# Fitting a nanobody to a bacterial glutaredoxin

How can a few antibody loops cover a surface where greasy side chains lie among charged ones? Burying nonpolar groups is generally favorable, but polar groups stripped of water need new partners. A largely helical site on a gammaproteobacterial glutaredoxin poses this problem.

Target sequence: MTEDSLVLYYREGCHLCEEMAALLFRGWPHLAERLSWRDVDSDAQWRERYGLKVPVLCLNDETICEYFADIERLSARFGAPANPL

Starting nanobody: EVQLVESGGGVVQPGGSLRLSCAASGFIFFLSEMYWYRQAAGIERELIASIGIFGSTDYADSVKGRFTISRDNSENTMYLQMNSLRAEDTGLYYCVKINLIALGLPDDDGAEHWGQGTLVTVSS

Here is the predicted structure of the unmutated complex.
């Protein structure tokens, strides 16, 4: 189990998606290399499951945050943020 | 080394169109918010358009509805489609980037990187 699946589901033109990404990289910059970005509109199953909820951050298929970043849940999973949020 | 190379400028008549390109290299393009600035003679540089990593856009009021910013992450290229050009759009147009990953970190060099500019002349 050397690689967890960390995924951000997003949509083109989504300001909330860009805000969540910026907050993640500011608070937990080491996650940039682990993060997979999935365009919900490029896959029918992703669109159906996540299309009304974007942005959705998942770790090993468990939703950590949807719509807005949840700093408490992110801190519980990844530790205290490296930079003030 | 960060390189931003603008092209597509030229001389057009009022009401005409131009498409500017910015070829980028030396950084992680898809993690950078990208900008177009312009500078007319004797005037400070003006931010005219921005595009985020997922394609969200913002425009200065002076160009809204006439200009369209876009990006192609597979080609490491940003574009500015300029329609309905006016004499006041004449100026030197610059491509600018900020690295999203490094934004706000103590080790972030914080430097904005600017291209050399491409000249747009709208003759009246």
């Amino acid at each position: 189990m050397t690689e967890d699946s960390l995924v951000l589901y997003y949509r083109e033109g989504c300001h909330l998606c860009e805000e969540m990404a910026a907050l993640l990289f500011r608070g937990w910059p080491h996650l940039a290399e682990r993060l997979s970005w999935r365009d919900v509109d490029s896959d029918a199953q992703w669109r159906e499951r996540y299309g009304l909820k974007v942005p959705v951050l998942c770790l090993n298929d468990e939703t950590i945050c949807e719509y807005f970043a949840d700093i408490e849940r992110l801190s519980a999973r990844f530790g205290a943020p490296a930079n003030p949020l | 080394e960060v390189q931003l190379v603008e092209s597509g400028g030229g001389v057009v008549q009022p009401g005409g169109s131009l498409r500017l390109s910015c070829a980028a290299s030396g950084f992680i393009f898809f993690l950078s918010e990208m900008y177009w600035y312009r500078q007319a003679a004797g005037i400070e540089r003006e931010l005219i358009a921005s595009i985020g990593i997922f394609g969200s856009t913002d425009y200065a009021d002076s160009v809204k509805g006439r200009f369209t910013i876009s990006r192609d992450n597979s080609e490491n290229t940003m574009y500015l489609q300029m329609n309905s050009l006016r004499a006041e759009d004449t100026g030197l147009y610059y491509c600018v980037k900020i690295n999203l990953i490094a934004l706000g970190l103590p080790d972030d060099d914080g430097a904005e990187h600017w291209g050399q500019g491409t000249l747009v002349t709208v003759s009246s």

All structures and binding effects here are computed, and none is measured. Residues are numbered sequentially along each chain, without an antibody numbering scheme. Substitutions are always in the binder, within its loops CDR1, CDR2 and CDR3.

## S56->Y

What happens when S56->Y puts a ring in CDR2? Predicted affinity rises, and this becomes the running best. Serine lies against target G13 and H15 and hydrogen-bonds to E18. Tyrosine gives up the side-chain bond but keeps the backbone one and rests against all three residues, so broader contact probably repays the loss.

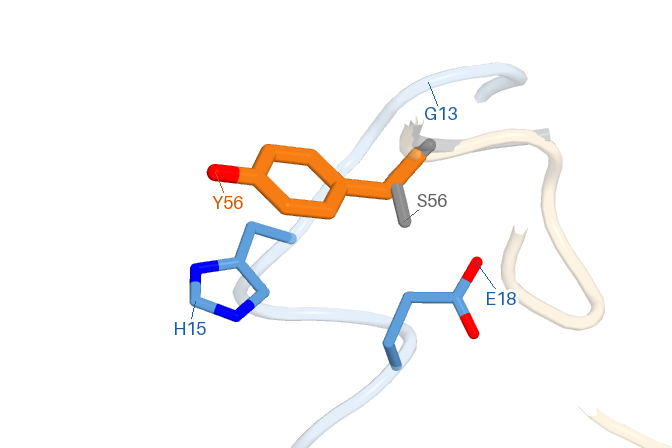
S56->Y beside target G13, H15 and E18, with the old side chain gray, the new one orange and target residues blue. In every panel, a dashed line is a polar contact in that particular model; the text follows the consensus of the predictions, so the two can differ.

## F30->R

How does F30->R, a ring exchanged for a charge in CDR1, fare? It is predicted to be neutral and is not kept. Either side chain only grazes target W37, so little seems to be at stake.

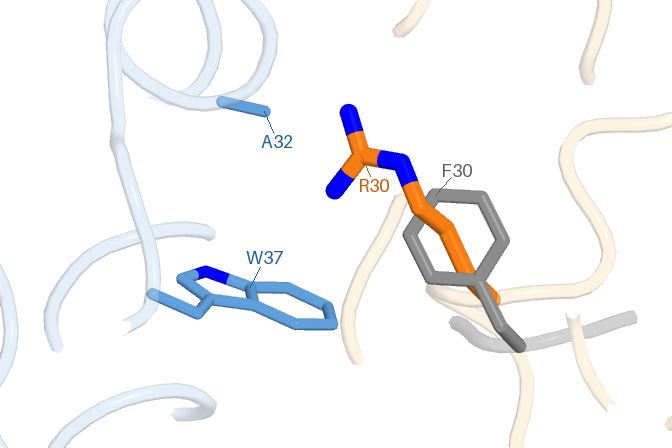
F30->R with target A32 and W37.

## F54->I/G104->K

What follows from F54->I/G104->K, spanning CDR2 and CDR3? Predicted affinity falls sharply. Binder F54 nestles among target L8, Y10, C17, E18, A21 and W37, while binder G104 has no stable partner. The variant cannot be placed reliably. Branched isoleucine may fill the ring's pocket poorly, though the lysine could share the blame.

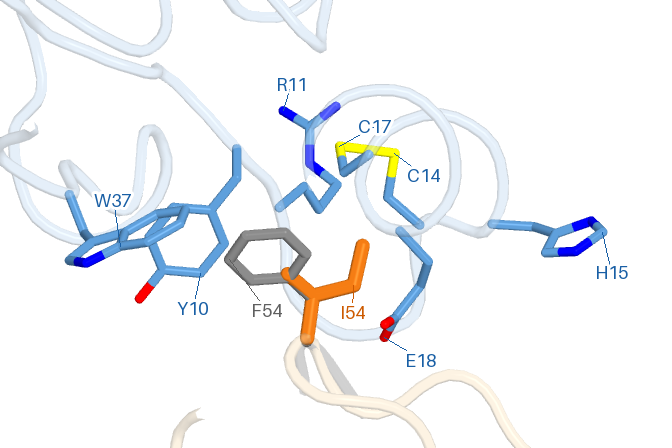
F54->I overlaid on the earlier pose, near target Y10, C17, E18 and W37.

## G55->R/Y56->P

And G55->R/Y56->P, at adjacent CDR2 positions? This variant is expected to be a much weaker binder. Both original residues hydrogen-bond to target E18 through their backbones, and no dependable arrangement emerges for their replacements. Proline lacks an amide hydrogen and arginine is less free in its backbone angles than glycine, so either could disrupt those bonds.

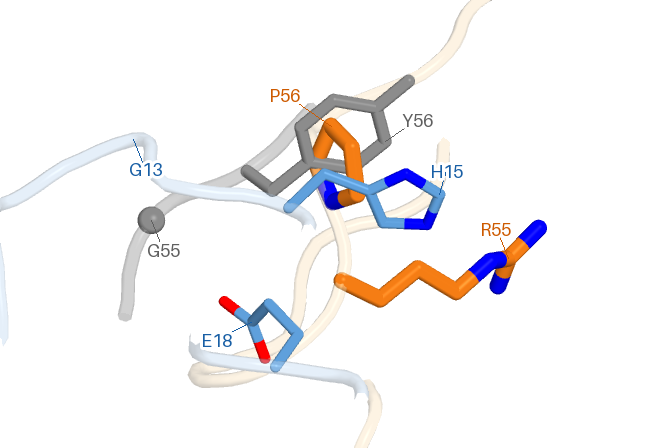
G55->R/Y56->P overlaid on the earlier pose, with target G13, H15 and E18.

## G104->F/L105->K

What does G104->F/L105->K do in CDR3? The pair is expected to enhance affinity and is carried forward. Neither old residue engages the target consistently. The new phenylalanine meets target F25 and R26, and binder L100 regains a contact with F25, while the lysine stays free. Added nonpolar burial is a plausible cause, but this trial cannot separate the substitutions.

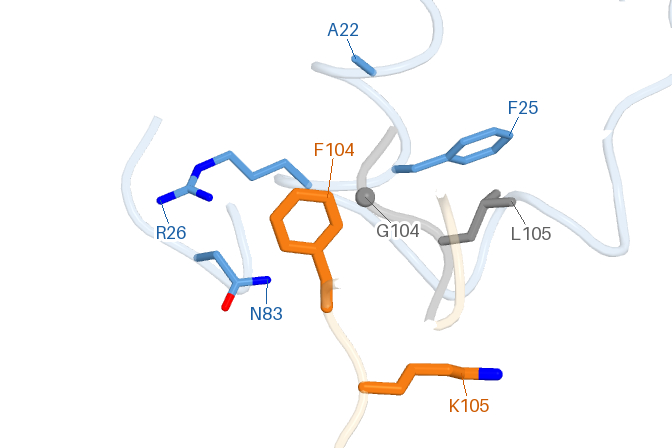
G104->F/L105->K near target F25 and R26, with the old binder overlaid on the new pose.

## F30->R/F104->G

Where does F30->R/F104->G lead? Predicted affinity falls. Arginine only brushes target W37, where binder F30 now sits snugly, and glycine trades contact with target F25 and R26 for a faint touch on N83. Since F30->R alone appears neutral, losing the ring at 104 is the likelier cause.

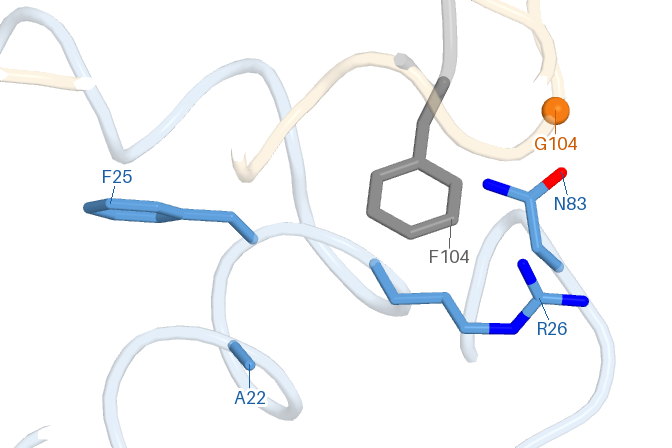
F104->G with target A22, F25, R26 and N83.

## L31->A/F104->G

What if L31->A/F104->G shrinks side chains in both CDR1 and CDR3? The change is predicted to be deleterious. Binder L31 spans target F25 and W37, whereas alanine scarcely reaches W37, and position 104 again lets go of target F25 and R26. Either loss may contribute.

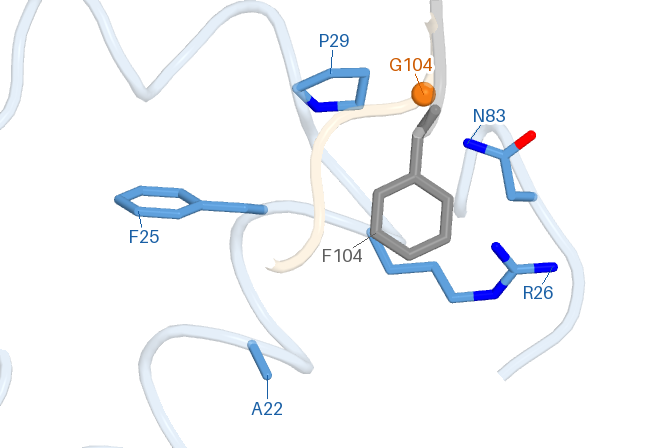
F104->G with target F25, R26, P29 and N83.

## F30->R/N99->D

How do the two new charges of F30->R/N99->D fare? Predicted affinity stays about level, and the running best stands. Arginine lies against target W37 as phenylalanine does, and CDR3 position 99 has no lasting target contact in either form.

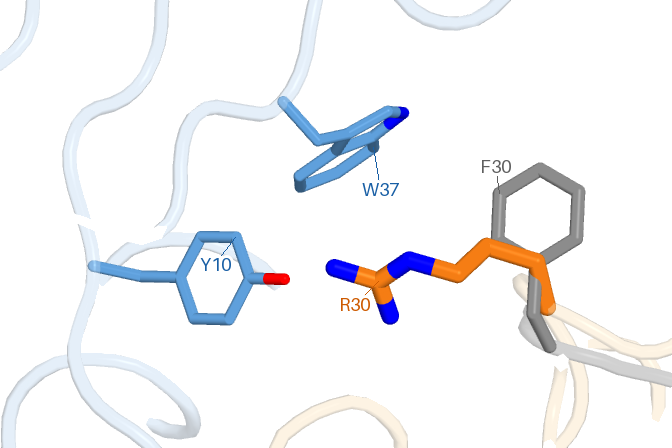
F30->R with target Y10 and W37.

## I101->L/F104->G

What comes of I101->L/F104->G, both in CDR3? This variant is expected to be a stronger binder and becomes the running best. Position 101 moves from target A32 to target F25 and E33. Glycine replaces the ring's contacts with backbone hydrogen bonds to target N83 and the backbone of F25. Binder L100 and L103 both gain contact with target A22, and L103 also with F25.

Because glycine makes no such bonds in the earlier variants, leucine's different branching probably lets the loop settle in a new way.

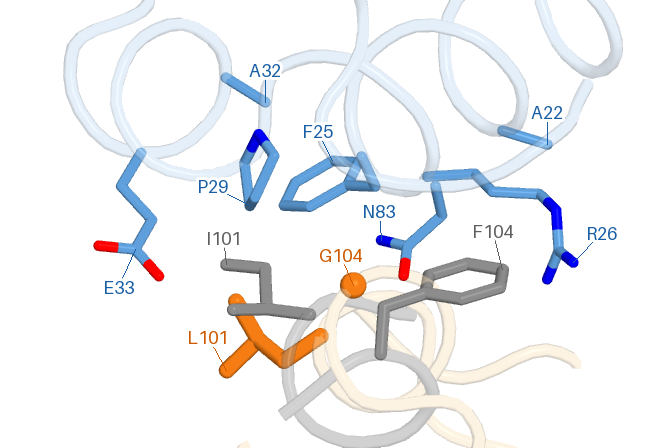
I101->L/F104->G with target A22, F25, A32, E33 and N83.

## L103->A

What is the effect of L103->A in that loop? It is expected to reduce affinity. Leucine covers target A22, F25 and R26, while alanine only skims R26 and N83. The backbone bond from binder G104 to target F25 also disappears, suggesting that leucine both buries surface and positions its neighbor.

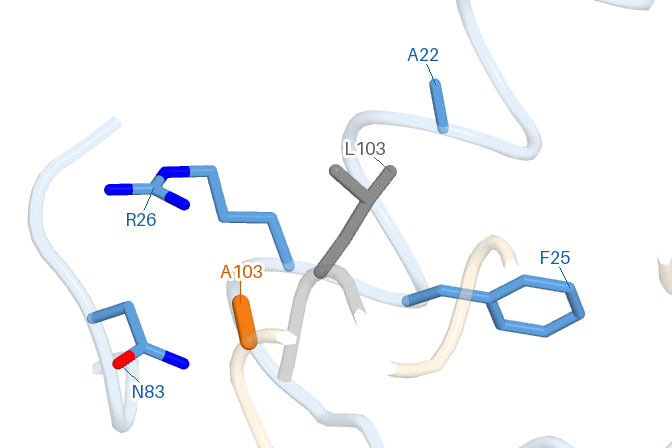
L103->A with target A22, F25, R26 and N83.

## K105->L

How does K105->L, a return to the starting residue, compare? Predicted affinity falls steeply. Lysine has no regular target partner, and leucine gains one in A32, but binder L103 loses target A22, F25 and R26. Lysine may help indirectly by favoring solvent, whereas leucine may draw the loop out of position.

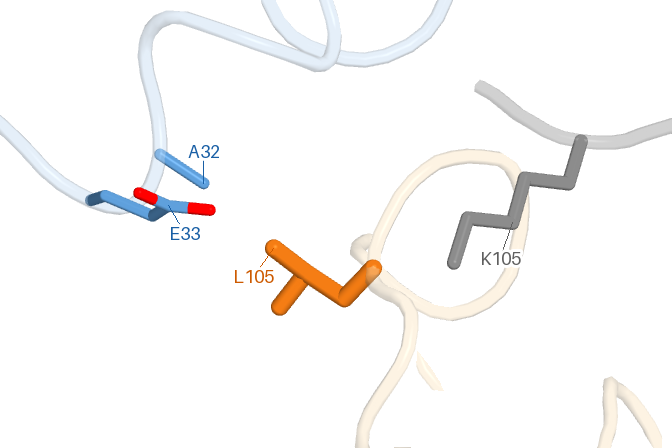
K105->L near target A32 and E33, with the old binder overlaid on the new pose.

## F30->R/L31->A

What about F30->R/L31->A in CDR1? The pair is predicted to be neutral and is not adopted. Binder F30 is disengaged in the running best, while arginine hydrogen-bonds to target Y10 and leans on W37. Position 31 switches from target F25 to W37. Binder L100 and L103 lose target A22, so gains and losses may cancel.

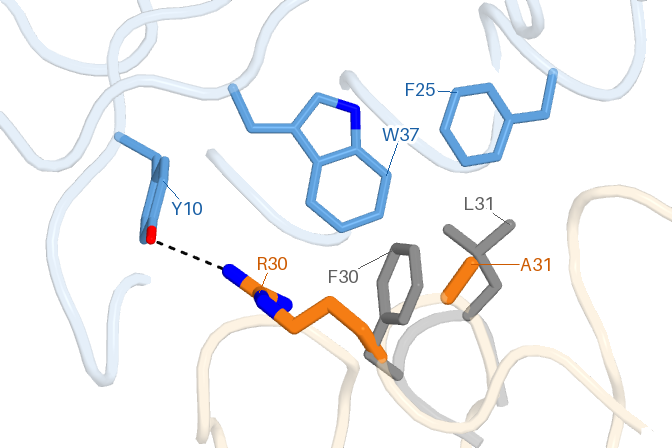
F30->R/L31->A with target Y10, F25 and W37.

## F54->M

What happens when F54->M replaces a ring with a flexible chain? It is predicted to be strongly deleterious. Phenylalanine fills its pocket while its backbone bonds to target G13 and E18, but the methionine variant has no trustworthy placement. Hydrophobicity alone seems insufficient, and the ring's size and flatness probably matter.

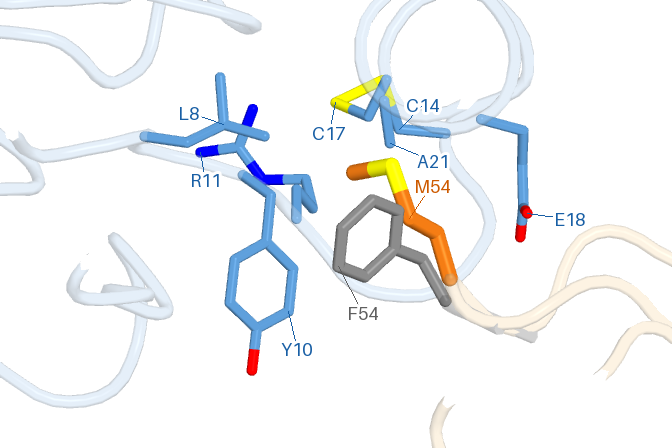
F54->M overlaid on the earlier pose, near target L8, Y10, C17, E18 and A21.

## L100->E/G104->A

How does CDR3 respond to L100->E/G104->A? The pair is expected to reduce affinity greatly. Position 100 loses target A22 and F25, position 104 loses its hydrogen bonds, and binder L103 comes away too. A carboxylate is costly to bury on a nonpolar patch, and alanine may strain the loop, but their shares are unresolved.

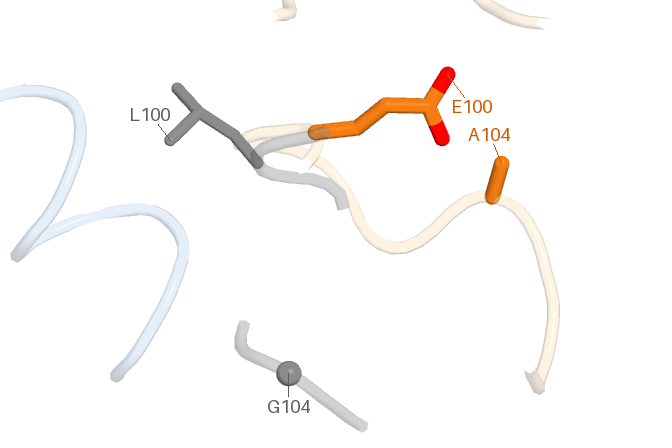
L100->E/G104->A, with the old binder overlaid on the new pose.

## L31->A/K105->L

What does L31->A/K105->L yield? It is expected to be a weaker binder. Alanine gives up target F25 for a glancing contact with W37, and the previously free position 105 just reaches target P29. Binder L103 again loses target A22 and F25, as with K105->L alone.

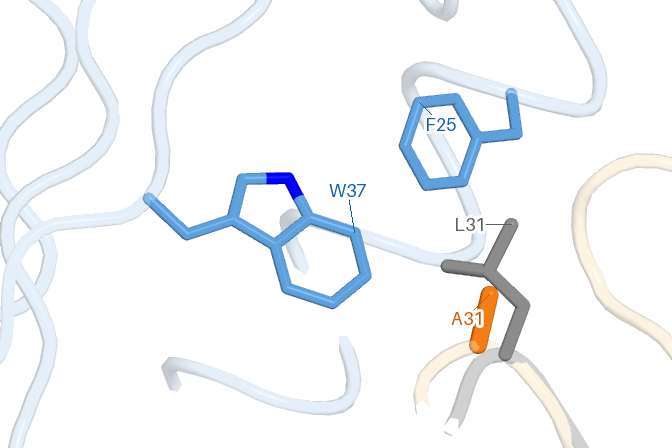
L31->A with target F25 and W37.

## F30->R/K105->L

And the combination F30->R/K105->L? Predicted affinity falls. Arginine adds only faint contact with target Y10 and W37, and position 105 remains unengaged, yet binder L101 and L103 both lose target F25. Leucine at 105 thus seems to unsettle the loop even without touching the target. The contacts do not explain why both pairings cost less than K105->L alone.

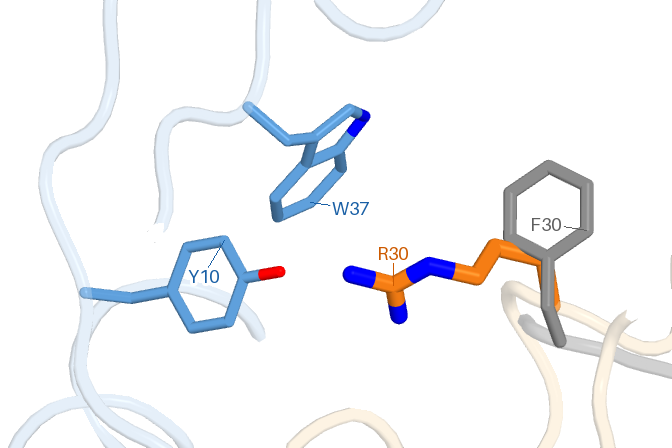
F30->R with target Y10 and W37.

## G104->M

What does a long side chain do in G104->M? Predicted affinity falls a long way. Methionine reaches target F25, R26 and P29, but glycine's backbone bonds vanish, binder L103 loses target A22 and F25, and binder I53 loses target W37. Bulk here seems to suit the earlier loop with I101, but not the arrangement with L101.

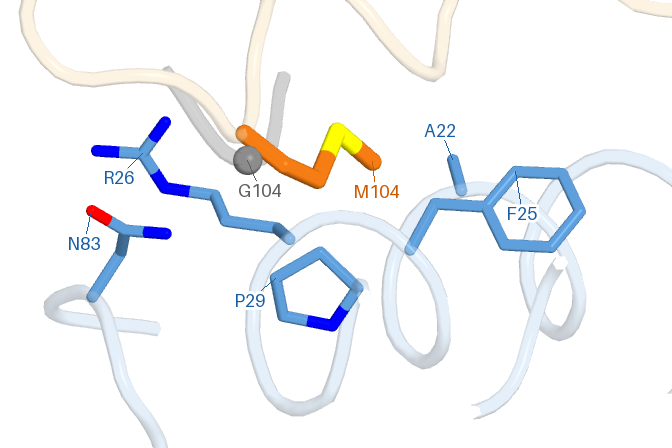
G104->M with target A22, F25, R26, P29 and N83.

## S56->Y/I101->L/L105->K

The overall best design carries S56->Y/I101->L/L105->K, with position 104 back at glycine. It is expected to be a far stronger binder than the start, although its modelled interface is only moderately certain.

Final sequence: EVQLVESGGGVVQPGGSLRLSCAASGFIFFLSEMYWYRQAAGIERELIASIGIFGYTDYADSVKGRFTISRDNSENTMYLQMNSLRAEDTGLYYCVKINLLALGKPDDDGAEHWGQGTLVTVSS

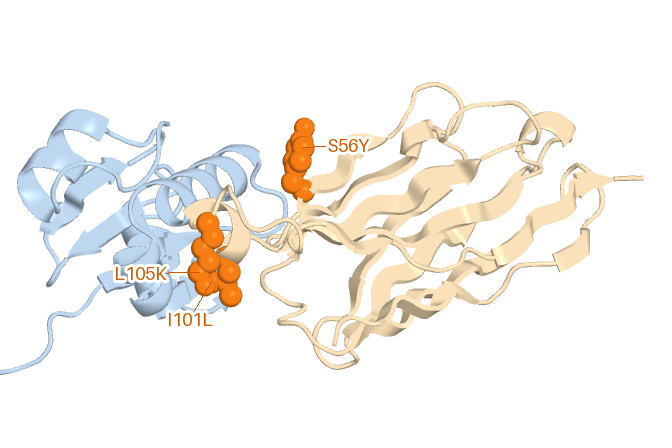
The whole complex, with the target pale blue, the binder pale orange and side chains that differ from the start as orange spheres.

The predictions favor two anchoring regions. In CDR2, they favor an aromatic F54 in the pocket around target Y10, A21 and W37, tyrosine at 56 against target H15, and a backbone from 53 to 56 that can hydrogen-bond to target E18. In CDR3, they favor leucines at 100, 101 and 103 around target F25, supported by glycine at 104 for backbone bonding and a polar lysine at 105. Binder position 30 is permissive, and 31 and 99 tolerate change in some combinations.

The changes to avoid are replacing the ring at 54, shortening L103, putting leucine at 105, and adding bulk at 104 once L101 is present. On the weaker evidence of paired substitutions, the predictions also disfavor arginine at 55, proline at 56 and a negative charge at 100.